Nanobody substitutions against a bacterial TfoX/Sxy family protein

The target is a bacterial TfoX/Sxy family protein: MLKDLKSLGPQAIAWLNSLGIYSEADLRALGPVAAYRQLKLAYPDRVTRNALWSLAGALAGVDWRALPPEYKAELLAELEQG

The starting nanobody is: QVQLQESGGGLVQPGSSLRLSCAASGFTFNDYTMHWVRQAPGKGPEWVSSIIVKYDIMNYATSVKGRFSISRDNPSKTLYLQMNSLRPEDSAVYYCAATSRHYFNYRVEDFDYRGQGTQVTVSS

Modelled complex:
Amino acid sequence: MLKDLKSLGPQAIAWLNSLGIYSEADLRALGPVAAYRQLKLAYPDRVTRNALWSLAGALAGVDWRALPPEYKAELLAELEQG
Amino acid sequence: QVQLQESGGGLVQPGSSLRLSCAASGFTFNDYTMHWVRQAPGKGPEWVSSIIVKYDIMNYATSVKGRFSISRDNPSKTLYLQMNSLRPEDSAVYYCAATSRHYFNYRVEDFDYRGQGTQVTVSS
Repeated sequence: MLKDLKSLGPQAIAWLNSLGIYSEADLRALGPVAAYRQLKLAYPDRVTRNALWSLAGALAGVDWRALPPEYKAELLAELEQG
Repeated sequence: QVQLQESGGGLVQPGSSLRLSCAASGFTFNDYTMHWVRQAPGKGPEWVSSIIVKYDIMNYATSVKGRFSISRDNPSKTLYLQMNSLRPEDSAVYYCAATSRHYFNYRVEDFDYRGQGTQVTVSS
């Protein structure tokens, strides 16, 4: 269940559900960058870069504020490639 | 030539511990995310745990959190899975796998490399 991922709030879960992403397994198969892209496309005025960090932190099992800066840079680089 | 070779499986009773090893060669170990995935007969693959080697970021499936511990030794390029308080539902073939992308995913098509697996059977 998406609610089992710590660091995902009700708003993020509602957005993911609106895109057909209902489970932890669905989100893990997609990964944080692809999920962020879908969210940003669907809600361009509401979804900020913090959503990418929240998705990455949730899947990594850590508070997004604790993500290493170098890892965040790698996620951004991947986002820009495609 | 890339090789991932798992070892340490066996037949044990419920409540026992096992430590799995995965010897890796042929790629830059520090640049990969390493994974443990398991598959029971007639079931699809189930993600168990991953570690982003470079950043030492680890996560676990809810079903094993608190019982299993992933680790590695960079000089020997070896991945480990310490499995404590084993249950019959942990019975499966355990595979190690590697991806160059640093995600906590378990899709077989996303793995750059996967080992042959080691059998773990928990039975009374």

All structures and outcomes described here are computed predictions, and none has been measured.

In step 1, H102T and F104S in the binder's CDR3 make predicted binding stronger. F104 lay against target L59 and A60, whereas the small, polar serine sits against target P32 and hydrogen bonds to E78 through both side chain and backbone. Position 102 lets go of target Y71, binder R101 moves its salt bridge from target E78 to E74, and binder N105 engages target A29 and L30. This rearranged polar network plausibly explains the gain, and the variant becomes the current lead.

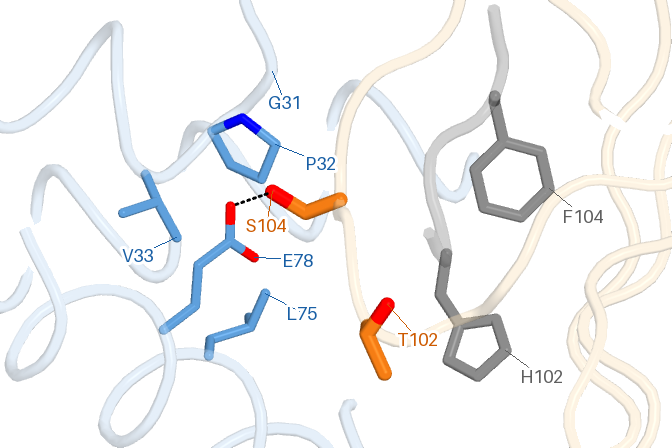
F104S and H102T near target P32 and E78, with old side chains in gray, new ones in orange and target residues in blue. Each close-up shows one of several predicted models, with close polar atoms joined by dashes; only those that persist from model to model count as bonds in the text.

In step 2, with M58S in CDR2 and T99R and D110H in CDR3, the binder is predicted to grip the target better. T99 had no stable contact, but the longer arginine hydrogen bonds to the backbone of target A29 and L30 in a shifted pose. Positions 58 and 110 only graze the target. R99 looks the likeliest contributor, though it is not tested alone, and all three are carried forward.

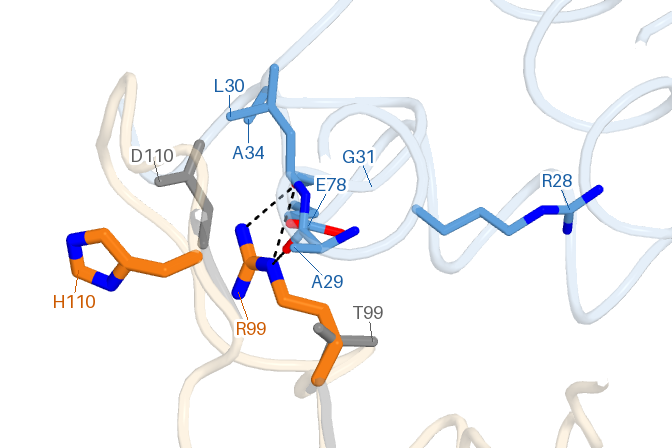
T99R and D110H with target R28, A29, L30 and G31.

Step 3 brings S58I, R99D and T102F, which are expected to weaken binding greatly. D99 trades the arginine's backbone hydrogen bonds for a salt bridge to target R28, F102 rests on target Y71, and I58 makes no lasting contact. The binder sits differently, so these reasonable pairings may come at the expense of a better overall fit. The current lead stands.

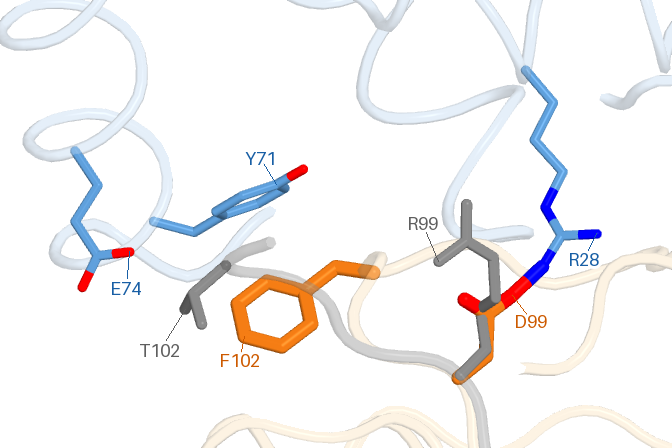
R99D and T102F with target R28, Y71 and E74.

Step 4 evaluates S100P and T102K in CDR3, and the predicted effect on binding is strongly favorable. Direct contacts do not explain it: position 100 stays off the target, and K102 merely brushes target E78, where T102 made a backbone hydrogen bond to target Q81. The pose shifts, however. Binder S104 regains its packing on target P32 and its backbone bond to E78, and binder N105 again bonds to target A29. Proline may stiffen the loop in a useful shape, and lysine may suit the acidic surroundings. Both join the current lead.

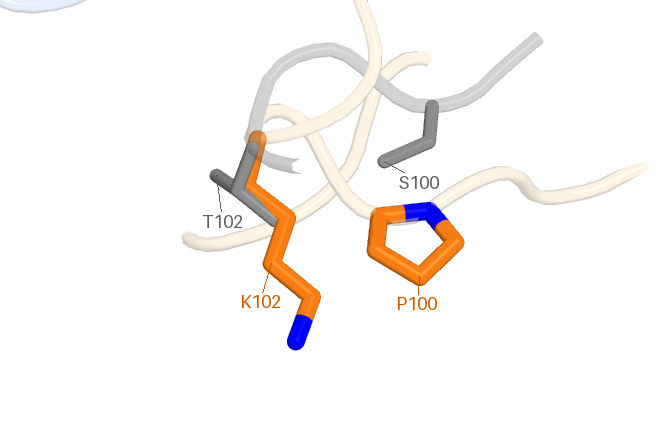
T102K and S100P, with no target residue close enough to draw.

In step 5, with S104K and N105F, modelled binding comes out far weaker than for the current lead. S104 held target P32 and E78, and N105 held target A29 and L30, but neither replacement keeps a stable contact. Even a lysine, which could in principle pair with E78, fails to engage, suggesting that fit matters more than charge here. The pair is dropped.

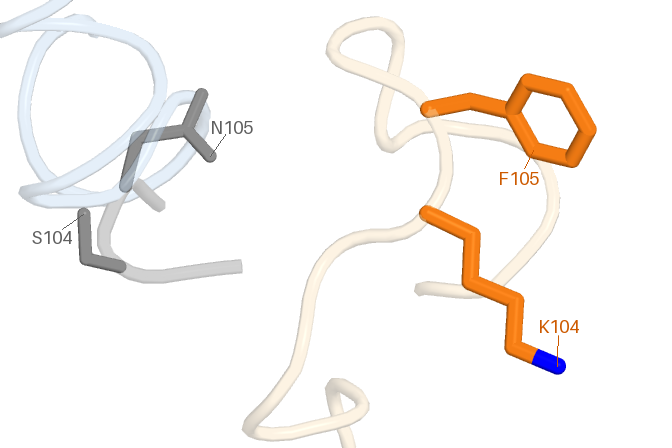
S104K and N105F, with no target residue within drawing range.

In step 6, N105D, Y106T and R107H make predicted binding weaker. T106 and H107 add hydrogen bonds to the target backbone around A29, but D105 loses the asparagine's bond to A29 and its packing on L30. Aspartate lacks the amide donor that a backbone carbonyl needs, which may outweigh its neighbors' gains. None is kept.

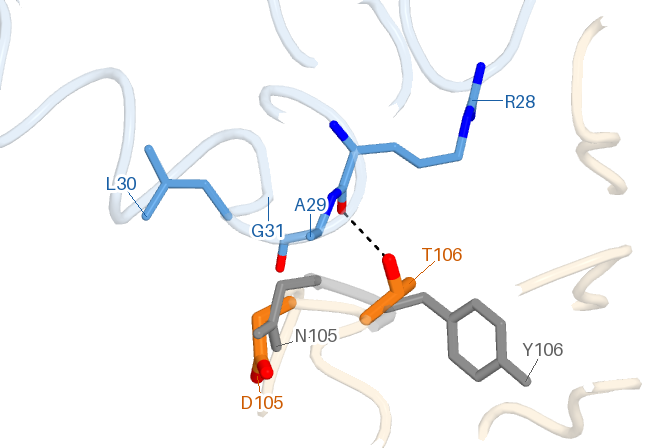
N105D and Y106T beside target R28 through G31.

In step 7, with Y55F, R101G and N105P, the binder is predicted to grip far worse, and no reliable pose emerges. In the current lead, Y55 of CDR2 hydrogen bonds to target E74 and R101 forms a salt bridge with it. The substitutions remove that hydroxyl, that charge and the N105 amide together, so the loss cannot be assigned to any one.

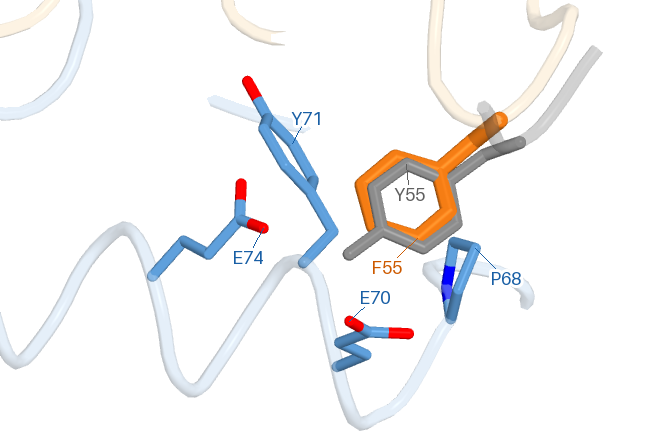
Y55F with target P68, E70, Y71 and E74.

Step 8 tries R101S, K102S and N105T, and the expectation is that they weaken binding greatly. None of the short hydroxyl side chains keeps hold of the target, so the links from 101 to target E74 and from 105 to target A29 and L30 disappear as the pose shifts. Polarity alone seems insufficient without suitable reach and charge. The current lead is unchanged.

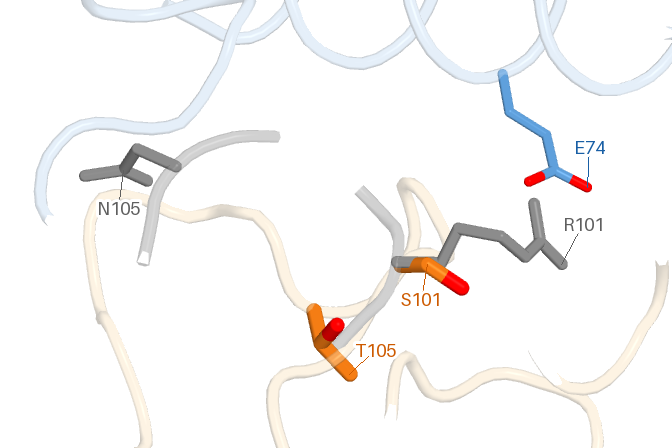
N105T and R101S with target E74.

Step 9 evaluates I52F, Y55K and N59L in CDR2, and the computed call is strongly unfavorable, with no dependable placement. In the current lead, I52 and Y55 lie against target Y71, while binder N59 hydrogen bonds to the backbone of target L59. Added bulk at 52, a lost ring at 55 and a lost amide at 59 could each disturb this patch.

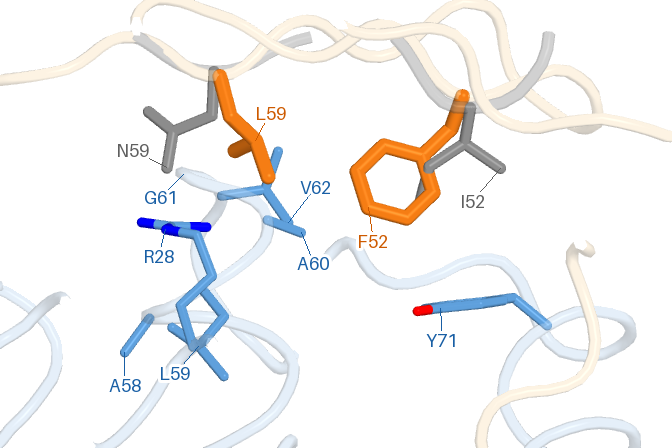
N59L and I52F on the earlier pose, with target L59, A60, G61 and Y71.

In step 10, with Y55I and N105E, predicted binding comes out far weaker than for the current lead, and the pose is uncertain. Y55 spans target P68, E70, Y71 and E74, a surface that isoleucine is probably too short to cover. Glutamate at 105, like aspartate, cannot ordinarily donate a hydrogen bond to the backbone of target A29.

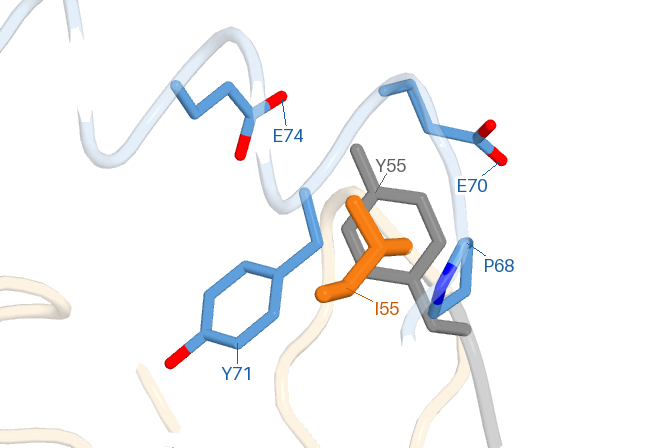
Y55I with target P68, E70, Y71 and E74.

In step 11, Y55M and S58Y make predicted binding much weaker, leaving no trustworthy pose. Methionine is hydrophobic but offers neither a flat ring for target P68 and Y71 nor a hydroxyl for E74. Since S58 only grazes target A60, losing Y55 is the likelier cause, although a bulky Y58 could also interfere.

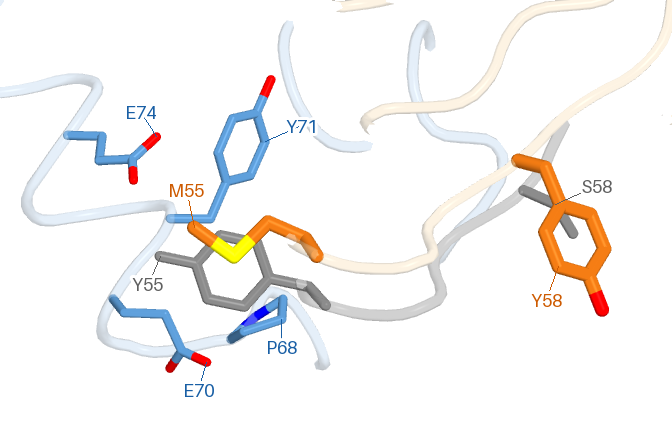
Y55M and S58Y with target P68, E70, Y71 and E74.

In step 12, with K54H, K102N and S104I, the modelled binder grips the target far worse. Positions 54 and 102 touch it only lightly before and after. I104, however, loses the serine's hold on target P32 and E78, and binder N105 and Y106 lose contacts with target L30 and R28. Removing lysines near target glutamates may add to the cost.

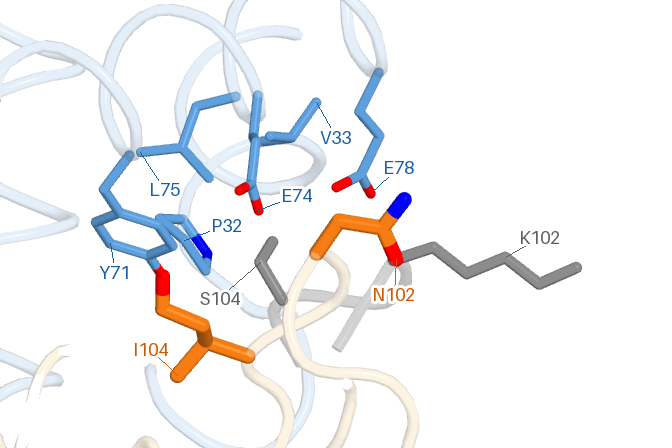
S104I and K102N with target P32, E74 and E78.

Step 13 introduces R101Y and N105I, which are expected to weaken binding sharply. Tyrosine cannot reproduce the salt bridge to target E74, and isoleucine has no side-chain donor for target A29. The variant cannot be placed with confidence, so this reading rests on the current lead's contacts.

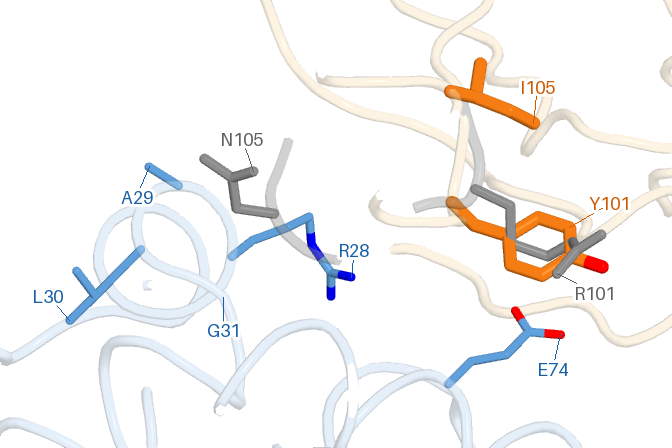
R101Y and N105I on the earlier pose, with target A29, L30 and E74.

Step 14 evaluates Y55R and R107P, and the prediction is strongly unfavorable, again without a reliable pose. Arginine might seem suited to target E70 and E74, but it probably cannot replace the tyrosine's broad packing. Proline removes the side chain that rested on target A29 and may also distort CDR3.

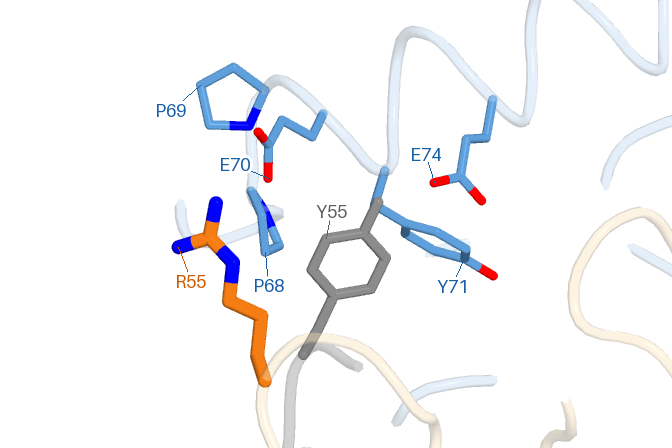
Y55R on the earlier pose, with target P68, E70, Y71 and E74.

In step 15, with P100S and K102F, computed binding comes out far weaker than for the current lead. Position 100 still has no stable contact, and F102 gains packing on target E74. Yet the pose shifts, and binder S104 and N105 lose the very contacts they recovered in step 4. This supports the idea that P100, K102 or both help seat the rest of the loop.

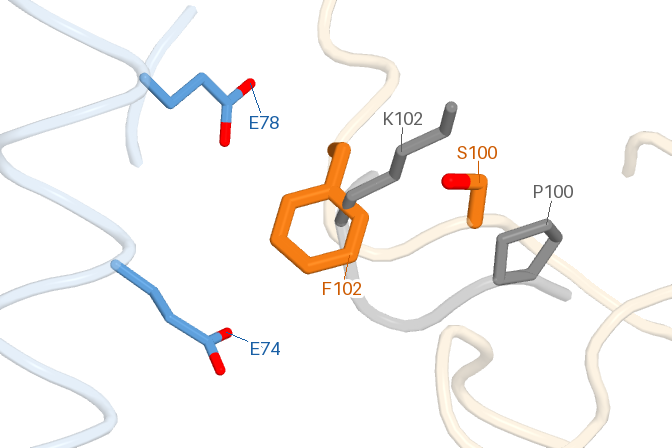
K102F and P100S with target E74 and E78.

In step 16, R101K and N105Y make predicted binding much weaker. Lysine keeps the charge but loses the salt bridge to target E74, and Y105 leaves target A29 and L30. In the shifted pose, binder S104 also slips off target P32. Arginine's reach may matter, but the large tyrosine could equally have displaced the loop.

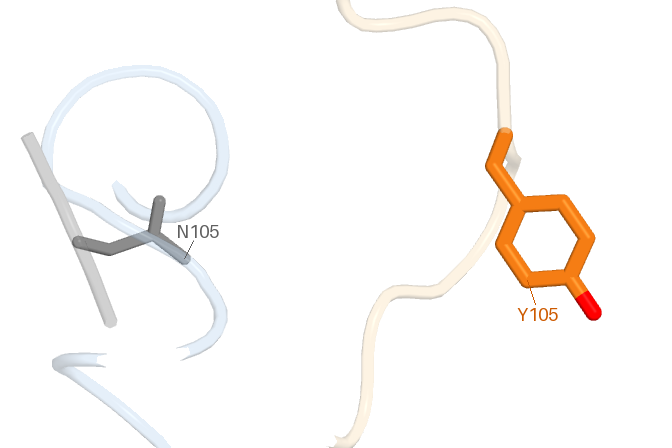
N105Y, with no target residue near enough to show.

In step 17, with I57V, R101E and Y106L, the binder is predicted to grip far worse and has no credible pose. E101 puts a negative charge where arginine paired with target E74, making repulsion a plausible cause. Valine also shortens the side chain lying on target A60 and P68. Y106 bonds to target R28 through its backbone, so the leucine's effect is harder to judge.

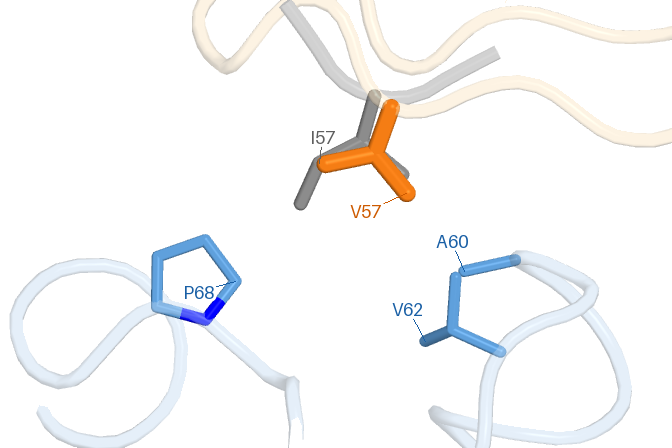
I57V with target A60, V62 and P68.

Step 18 tries N59M and N105L, and the prediction is that they weaken binding greatly, with the pose unresolved. Both asparagines hydrogen bond to target backbone, at L59 and A29 respectively. Hydrophobic replacements cannot supply those bonds and may leave polar target groups covered but unpaired.

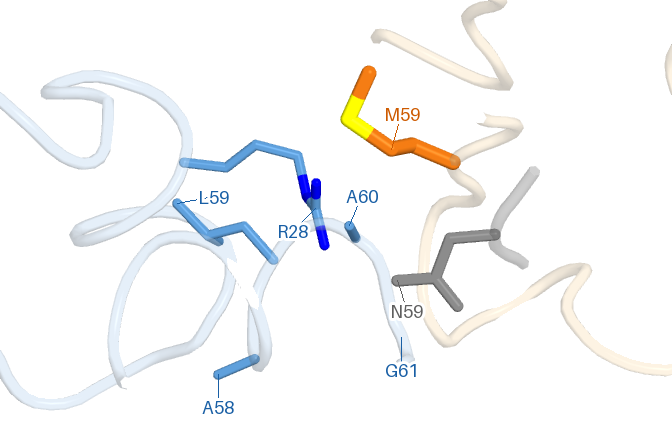
Binder N59M with target R28, L59, A60 and G61.

Step 19 evaluates I52T, Y103I and R107W, and the computed call is strongly unfavorable, with no reliable placement. Threonine offers less hydrophobic surface to target Y71, and tryptophan may be too bulky where R107 meets target A29. Y103 only skims target E78, though it could help shape CDR3. These effects cannot be separated.

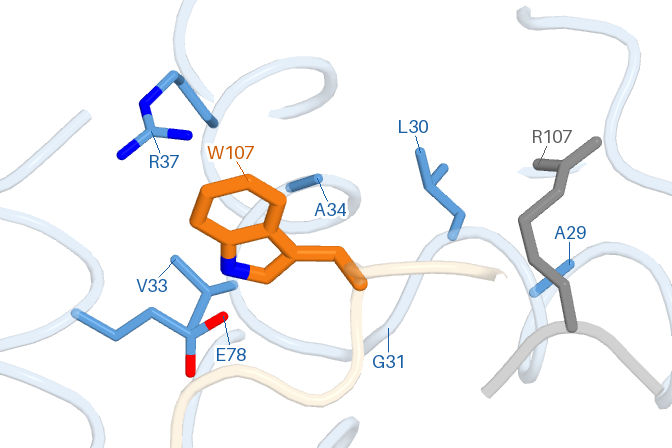
R107W on the earlier pose, with target A29, L30, G31 and R37.

The best design overall is the one from step 4, predicted to bind far better than the start. It carries M58S, T99R, S100P, H102K, F104S and D110H.

Its sequence is: QVQLQESGGGLVQPGSSLRLSCAASGFTFNDYTMHWVRQAPGKGPEWVSSIIVKYDISNYATSVKGRFSISRDNPSKTLYLQMNSLRPEDSAVYYCAARPRKYSNYRVEHFDYRGQGTQVTVSS

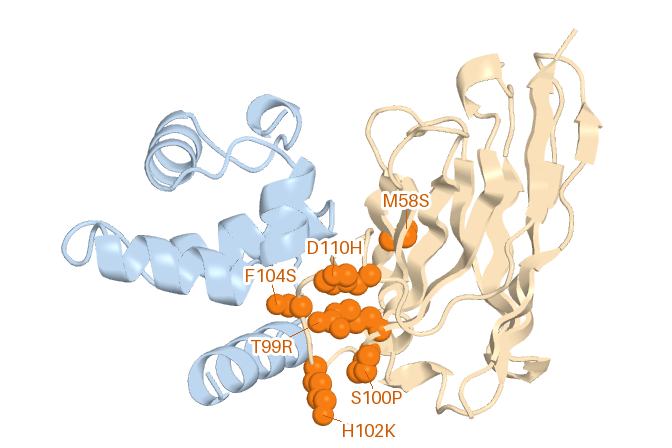
The final complex, with the target in pale blue, the binder in pale orange and side chains that differ from the start as orange spheres.

The predictions favor a binder that combines CDR2 packing with precisely placed polar groups in CDR3. In CDR2, tyrosine at 55 covers target P68, E70 and Y71 and hydrogen bonds to E74. Isoleucines at 52 and 57 add hydrophobic contact with target Y71, A60 and P68, and asparagine at 59 bonds to the backbone of target L59. Framework W47 rests on target R28.

In CDR3, they favor arginine at 101 for target E74, a small hydroxyl side chain at 104 for target P32 and E78, and asparagine at 105 for target A29 and L30. Binder Y106 and R107 continue the contact along target R28 and A29. Proline at 100 and lysine at 102 are favored as a pair despite hardly touching the target, apparently because they position the loop.

The predictions disfavor replacing Y55, which leaves the pose uncertain in every variant tried, as well as exchanging R101, enlarging S104, removing the amide at binder position 59 or 105, and putting phenylalanine at 102. Every step changes several residues, so these preferences are inferred from combinations. A new local contact is not in itself a sign of improvement, particularly when it costs S104 and N105 their hold on the target.